Engineer: The target is the Activator of Hsp90 ATPase homologue 1/2-like C-terminal domain-containing protein from Bacteroidota: MNNRIENTITINASPAIIWGALTQPMLMRQWMGEPEMEIEVHTDWQVNGPILISGFHHIKFENKGVVLQHDINSILEYSHFSSVSRLVDIPGNYSILRFILTPIENQTILRLTIDNFPTETIFKHLEFYWRTTITLIKEFIEKEMKVIPTTTISR

The starting minibinder is: MSIIEEIIKKVKKQAEKLYEVVKENNTDEAKKLLFDFLRKSILYRGRDDPPTAELYDLLSKYMDKLEE

This is the structural model for those sequences.
């Protein structure tokens, strides 16, 4: 399956603030799900090291992956496999999430891509989840995190 | 019927009811409420089976139709 999910959004914040929202476990759980889900993110962000995201939503779940790229304030990439997929835990059943931050004036463009989908259902789930979640990330950052004041730009 | 299948059935019924209401009054606020409900209902439940695939197809269709 050669589909790619691609979502792009402009956030009124610096790359460093957005990077914090994408990499700090206490901030990640704010936009990944609801408080009742008790989401936990466990990683030291070492390339080739693990990232584990667990929680409870009707049943216990665990998403596991490997950190593939960690270029501070620029590119974050890790693989993703869900315990509730009912698929065998092999590399071919992992998706690859990639977040790219591009500064533009006083804002930042966040581009999310997801590649490699073992089934059409996994693709549709990730498509639905992330098209809705990228907006929540923006709202979380702009409402709950300190937004860098926009410098008055004449012209 | 498993507990997961019962949950999918209930979410599907509620989504259909909410979609019909939002379709009649398709404001940005109403769409946001529907999408928030749908996202909360299916978060982290990507199973590879026909009932789950049918649910995601329906939800994606609703989002596409409301954003036209």
């Amino acid at each position: 399956m050669n589909n790619r999910i691609e979502n792009t959004i402009t956030i009124n914040a610096s790359p460093a603030i957005i990077w914090g929202a994408l990499t700090q476990p206490m901030l990640m759980r704010q936009w990944m799900g609801e408080p009742e889900m008790e989401i936990e993110v466990h990683t030291d962000w070492q390339v080739n090291g693990p990232i584990l995201i667990s929680g409870f939503h009707h049943i216990k779940f665990e998403n596991k992956g490997v950190v593939l790229q960690h270029d501070i304030n620029s590119i974050l990439e890790y693989s993703h496999f869900s315990s509730v997929s009912r698929l065998v835990d092999i590399p071919g059943n992992y998706s690859i999430l990639r977040f790219i931050l591009t500064p533009i004036e006083n804002q930042t463009i966040l581009r999310l891509t997801i590649d490699n989908f073992p089934t059409e259902t996994i693709f549709k789930h990730l498509e639905f989840y992330w098209r809705t979640t990228i907006t929540l990330i923006k709202e979380f950052i702009e409402k709950e995190m300190k937004v860098i004041p926009t410098t008055t730009i004449s012209r | 019927m498993s507990i997961i299948e019962e949950i999918i059935k209930k979410v599907k019924k509620q989504a259909e009811k909410l979609y019909e209401v939002v379709k009649e009054n398709n404001t940005d606020e109403a769409k946001k409420l529907l999408f928030d409900f749908l996202r909360k209902s299916i978060l982290y439940r990507g199973r590879d089976d026909p009932p789950t695939a049918e649910l995601y197809d329906l939800l994606s269709k609703y989002m596409d139709k409301l954003e036209e």

Analyst: All structures and binding effects here are computed predictions, not measurements.

Engineer: Binder Arg39 hydrogen-bonds to the target's Thr133 and the backbone of Trp31 and Met32, and lies against Thr132 and Leu136. What happens to binding with Arg39 to Thr?

Analyst: Predicted binding deteriorates, and no reliable pose emerges. Threonine is probably too short to reach those partners.

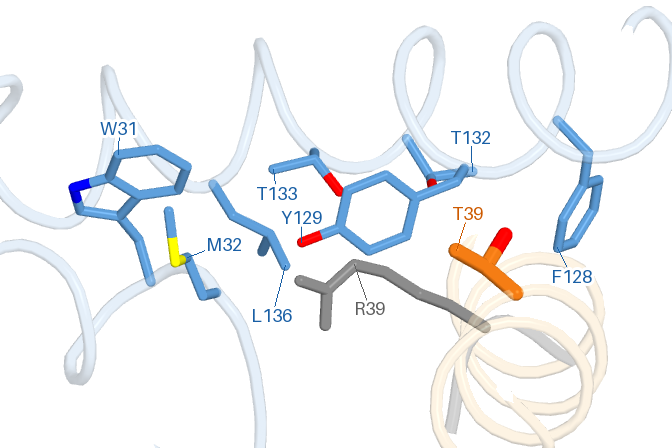
Arg39 to Thr on the parent's pose near target Trp31, Met32 and Thr133, with the old side chain gray, the new orange and target residues blue. Each close-up shows one of several predicted models, with close polar atoms joined by dashes; the discussion ignores those that don't recur across predictions.

Engineer: Binder Lys32 forms a salt bridge with target Glu139, and Leu59 touches target Phe128. Does the variant with Lys32 to Arg and Leu59 to His bind less or more avidly?

Analyst: About equally, as modelled. The bridge goes, His59 keeps the Phe128 contact, and binder Arg45 gains a backbone hydrogen bond with target Ser82, perhaps compensating. Neither mutation is kept.

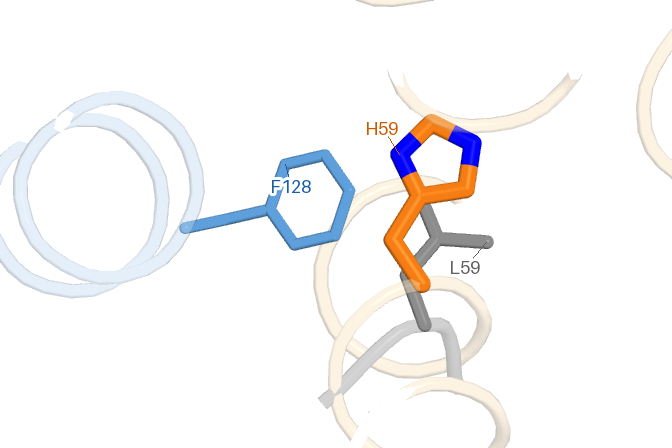
Leu59 to His beside target Phe128.

Engineer: Binder Leu38 also rests on target Phe128. What does Leu38 to Glu do to the strength of the complex?

Analyst: It is predicted to weaken it, leaving the pose uncertain. Burying a charge against an aromatic face is probably costly.

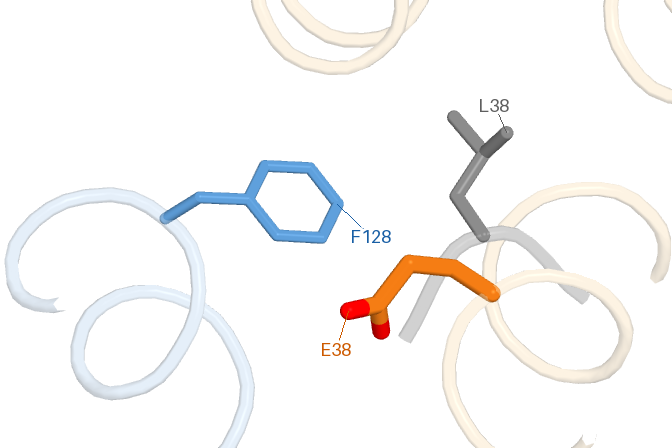
Leu38 to Glu beside target Phe128.

Engineer: Binder Ile7 contacts target His58, while Ser41 grazes target His57 and His58. Would Ile7 to Tyr with Ser41 to Thr make a stronger or weaker candidate?

Analyst: Neither; the prediction is about equivalent, so the parent sequence stays. Tyr7 reaches both histidines and Thr41 only brushes His57, apparently adding little.

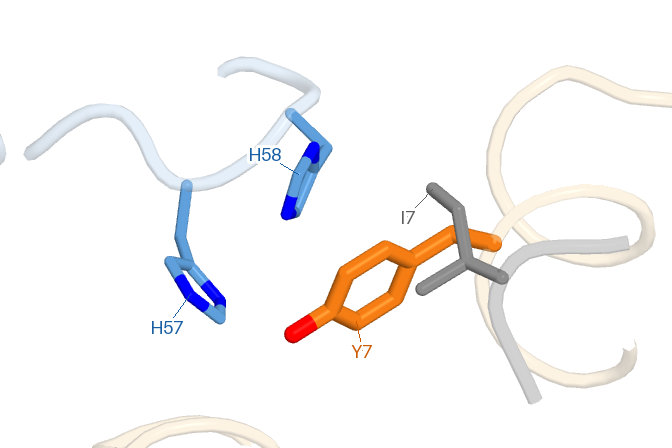
Ile7 to Tyr beside target His57 and His58.

Engineer: Binder Lys40 touches target Glu34 and has a backbone hydrogen bond with target His57. With Lys40 to Gln, plus Leu38 to Ser at the Phe128 contact, does the binder hold on more tightly?

Analyst: Seemingly not; its modelled grip stays similar, and neither is kept. Gln40 retains the bond, while Ser38 touches target Phe128 and hydrogen-bonds to Thr132. Binder Phe35 and Tyr44 gain contacts with target Leu136 and His125, respectively. These gains may offset losing leucine.

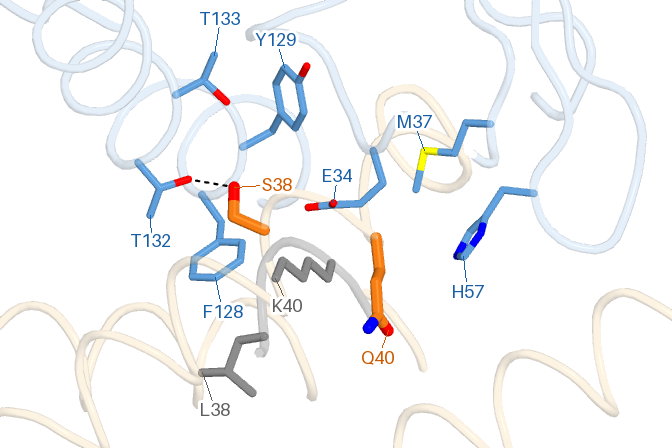
Lys40 to Gln and Leu38 to Ser near target His57, Phe128 and Thr132.

Engineer: Binder Tyr44 lies against target Phe61, and Asp57 pairs with target Lys124. What happens with Tyr44 to Phe and Asp57 to Leu?

Analyst: Predicted binding stays level, so the parent sequence stands. Phe44 nestles among target Met32, Ile39, Phe61 and Tyr129, while Leu57 touches Lys124 without a salt bridge. The effects may cancel.

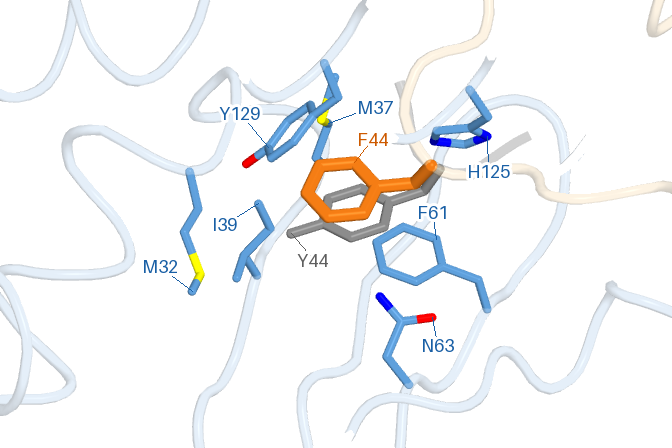
Tyr44 to Phe among target Met32, Ile39, Phe61 and Tyr129.

Engineer: Binder Ser60 only skims target Arg131. Does the Ser60 to Asp variant bind less or more avidly?

Analyst: More avidly, by prediction, and it becomes the parent sequence. Asp60 forms a salt bridge with target Lys124, suggesting that an acid suits this stretch between two basic target residues.

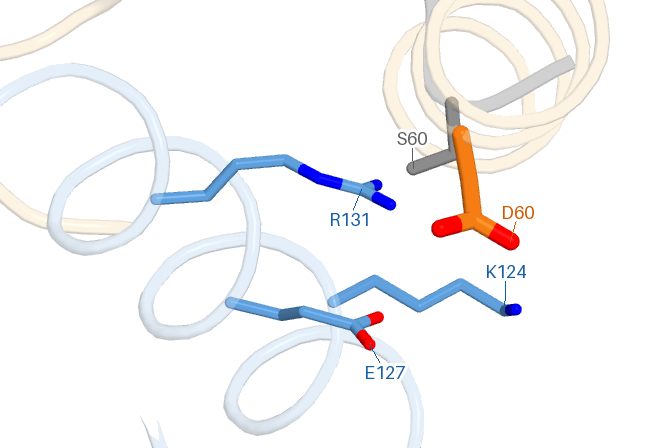
Ser60 to Asp near target Lys124, Glu127 and Arg131.

Engineer: Binder Tyr44 now contacts target Met32, Ile39 and Phe61, while Arg47 meets target Val84 and the like-charged Arg86. What do Tyr44 to Gly and Arg47 to Glu do to the complex?

Analyst: They weaken it in the prediction, with no dependable pose. Losing the ring may outweigh any relief of charge repulsion.

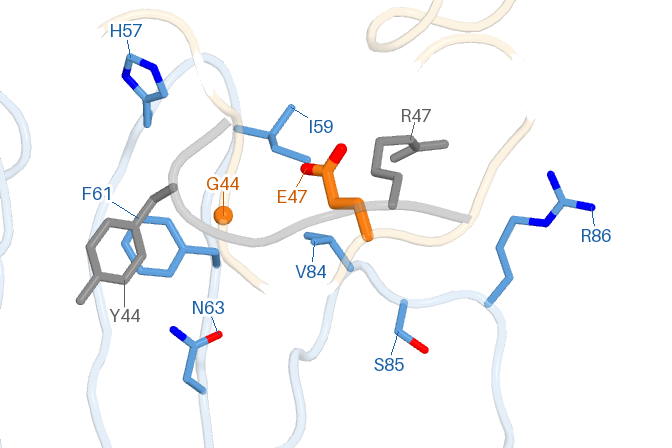
Tyr44 to Gly and Arg47 to Glu near target Phe61, Val84 and Arg86.

Engineer: Binder Gly46 lightly touches the target's Ser82, Val84, Ser85, Ile122 and His125; binder Asp64 currently has no steady partner. Would Gly46 to Leu with Asp64 to Arg be stronger or weaker?

Analyst: Weaker, as computed, and its placement is unclear. Leucine might crowd the loop, or arginine might repel target Arg131.

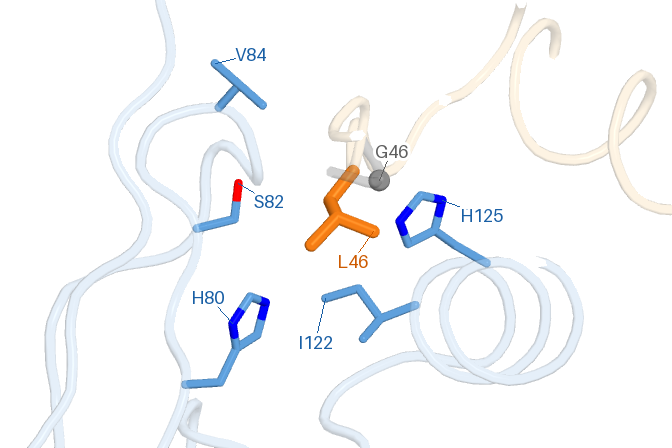
Gly46 to Leu near target Ser82, Val84, Ile122 and His125.

Engineer: Does Tyr44 to Gly alone, removing the ring from target Met32, Ile39 and Phe61, give a tighter hold?

Analyst: Seemingly not; the predicted grip loosens and no pose is convincing. This mutation is harmful by itself, probably through lost packing or a floppier loop.

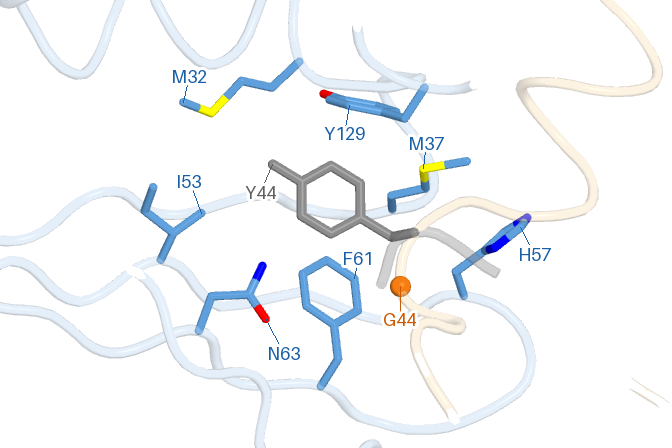
Tyr44 to Gly near target Met32 and Phe61.

Engineer: Binder Leu43 brushes target His57 and His125, and Thr52 rests on target Thr121. What happens with Leu43 to Tyr and Thr52 to Asn?

Analyst: Predicted binding deteriorates sharply. Without a trustworthy pose, the contacts cannot explain why.

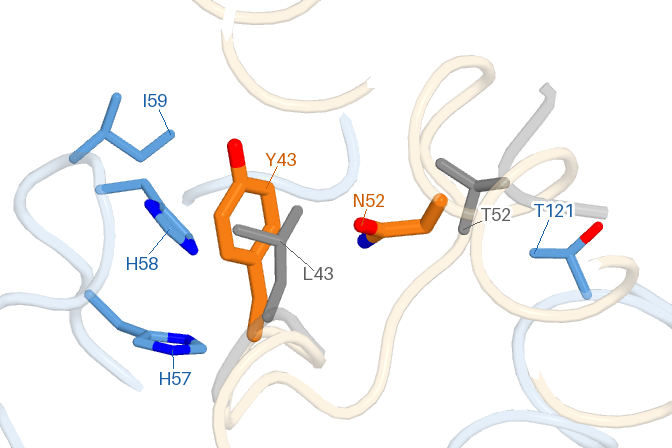
Leu43 to Tyr and Thr52 to Asn near target His57, His58 and Thr121.

Engineer: Binder Tyr56 lies against target Lys124 and His125, hydrogen-bonding to the latter. Is binding less or more avid with Tyr56 to Ser, plus Tyr44 to Trp at the target's Met32, Ile39 and Phe61 patch?

Analyst: Far less avid, as modelled, with no settled pose. Serine probably cannot replace tyrosine's packing and reach, though tryptophan may also fit this patch poorly.

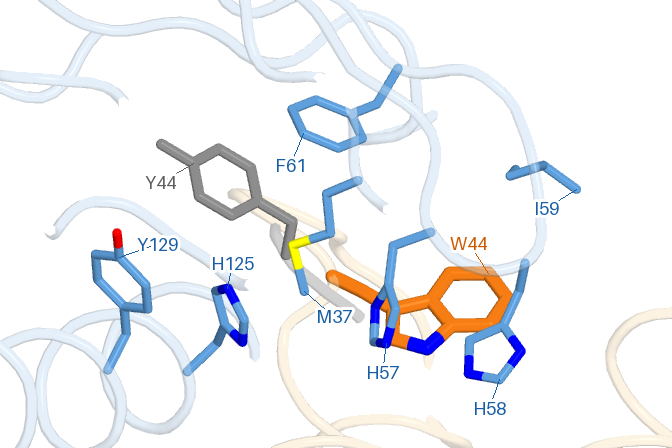
Tyr44 to Trp near target His57, Phe61 and Tyr129.

Engineer: Binder Arg45 grazes target Val84 and His125. What does Arg45 to Pro, with Tyr44 to Phe at that same Phe61 patch, do to the complex?

Analyst: It greatly strengthens the predicted complex, and both join the parent sequence. The pose shifts: Pro45 rests on target His125, while Phe44 merely skims target His57. Binder Phe35 gains packing with target Leu136, and Arg39 and Asp49 gain hydrogen bonds with target Thr132 and Thr121, respectively. Binder Ile7, Leu38 and Arg39 let go of target His58, Phe128 and Trp31, in that order. Proline may stiffen the loop favorably, but its effect is not isolated.

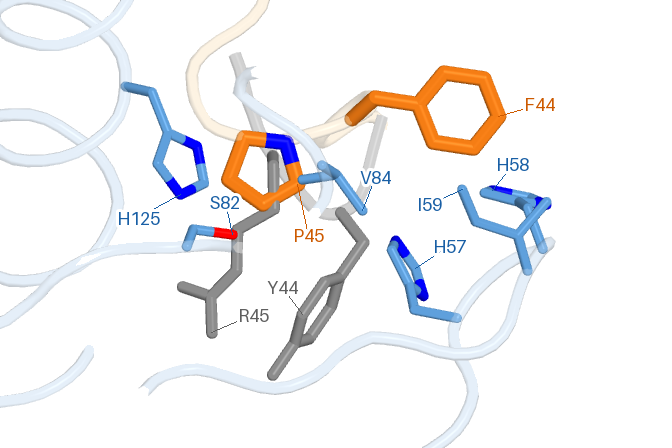
Tyr44 to Phe and Arg45 to Pro near target His57 and His125, with the old binder laid onto the new pose.

Engineer: Binder Arg39 now bonds to target Thr132 and Thr133 and touches Leu136. Binder Ile42 contacts target Phe128 and has a backbone hydrogen bond with His57. Would Arg39 to Asn with Ile42 to Val be stronger or weaker?

Analyst: Much weaker, the prediction suggests. Asn39 keeps only the Thr132 bond and Val42 only the Phe128 contact, although binder Lys40 gains target Glu34. The shorter side chains probably lack the necessary reach.

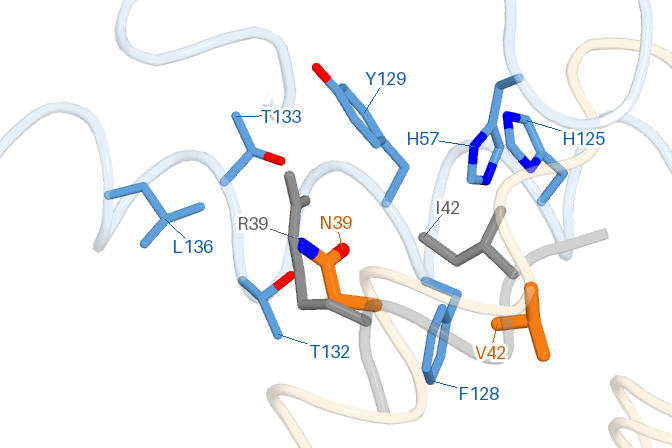
Arg39 to Asn and Ile42 to Val near target Phe128, Thr132 and Thr133.

Engineer: Binder Leu43 now just grazes target His125. Does the Leu43 to Tyr variant hold on more tightly?

Analyst: Seemingly not; its computed grip loosens greatly. Tyr43 meets target His58 and makes a backbone hydrogen bond with His125, but the pose shifts. The older contacts of binder Ile7, Leu38 and Arg39 return, and the recent gains at Phe35, Arg39 and Asp49 vanish, apparently a poor trade.

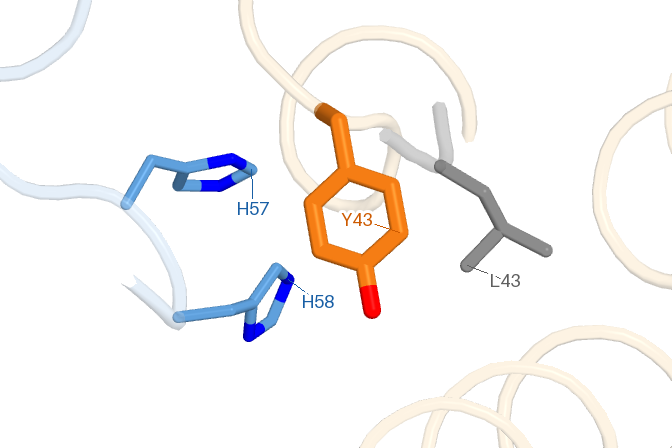
Leu43 to Tyr beside target His57 and His58.

Engineer: What happens when Leu43 to Tyr comes with Ile42 to Gln, replacing the residue that contacts target His57 and Phe128?

Analyst: Predicted binding improves, and both are kept. Gln42 preserves those contacts and adds target Tyr129, while Tyr43 rests on target His58. Binder Phe44 gains target Thr121 and Ile122, and Lys32 bridges to target Glu139, though Pro45 and Asp49 lose contacts. Glutamine seems to let the loop accommodate a tyrosine that is harmful alone.

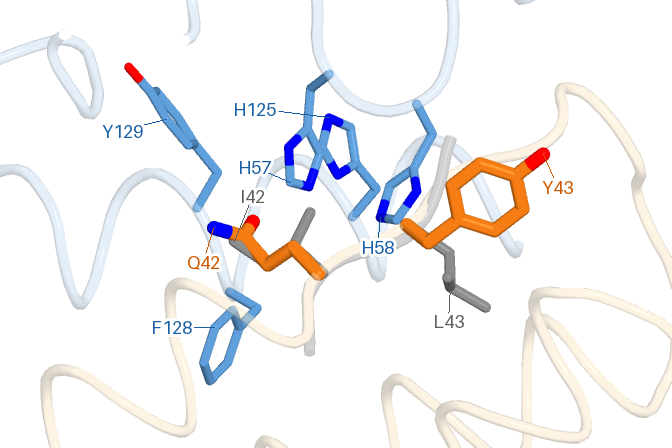
Ile42 to Gln and Leu43 to Tyr near target His57, His58, Phe128 and Tyr129.

Engineer: Binder Phe44 now sits among target Val84, Thr121, Ile122 and His125. Does the Phe44 to Trp variant bind less or more avidly?

Analyst: About equally in the model, so Phe44 stays. Tryptophan adds contact with target Ser85 and a hydrogen bond to Thr121, but phenylalanine may already fill the site adequately.

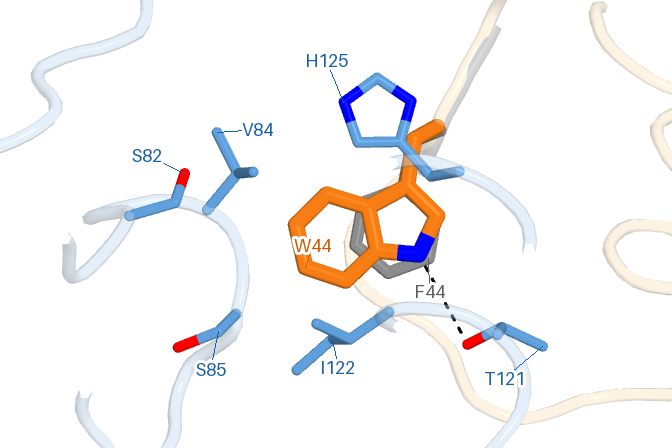
Phe44 to Trp among target Val84, Ser85, Thr121, Ile122 and His125.

Engineer: Ile3, in the binder's first helix, has no steady target contact. What does Ile3 to Ser do to the complex?

Analyst: It is expected to weaken it. Ser3 has no steady partner either, yet binder Lys32 loses target Glu139, and Phe44 loses target Thr121 and Ile122. The effect looks indirect, perhaps through loosened helix packing.

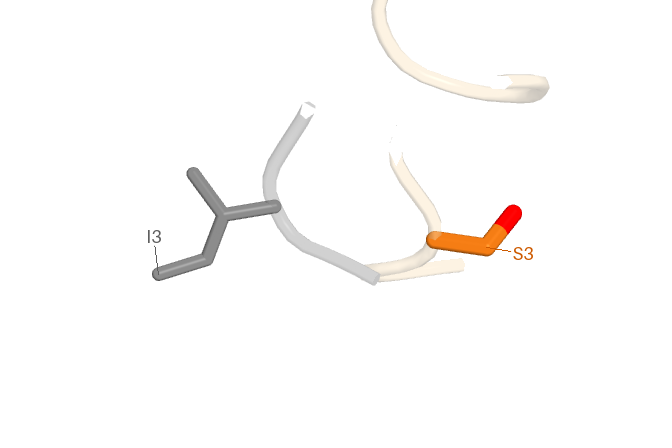
Ile3 to Ser, with the old binder laid onto the new pose and no target residue close enough to draw.

Engineer: Which design is best overall?

Analyst: The one carrying Ile42 to Gln, Leu43 to Tyr, Tyr44 to Phe, Arg45 to Pro and Ser60 to Asp. It has a confidently modelled interface and is predicted to bind far better than the start: MSIIEEIIKKVKKQAEKLYEVVKENNTDEAKKLLFDFLRKSQYFPGRDDPPTAELYDLLDKYMDKLEE

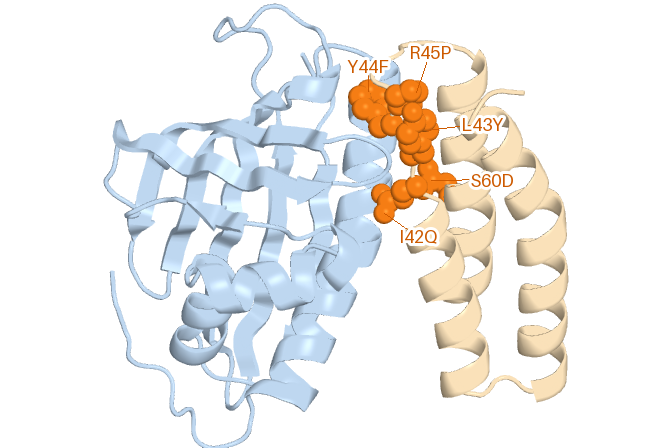
The final complex, with the target pale blue, the binder pale orange and side chains that differ from the start as orange spheres.

Engineer: What does this target want from a binder?

Analyst: On the binder's second helix, the predictions favor a long hydrogen-bond donor, Arg39, reaching target Thr132 and Thr133, with hydrophobic Phe35 against target Leu136. On the third, Tyr56, Leu59 and Met63 cover target Phe128, while acids meet the target's basic residues. In the final pose, Asp57 pairs with target Lys124, and Asp60, Asp64 and Glu67 with target Arg131.

In the binder's loop, they favor Gln42 and Tyr43 together beside target His57 and His58, then an aromatic ring at 44 followed by proline. They disfavor a short residue at 39, glutamate at 38, glycine at 44, Tyr43 without Gln42, and serine at 3, even though that position lies outside the interface.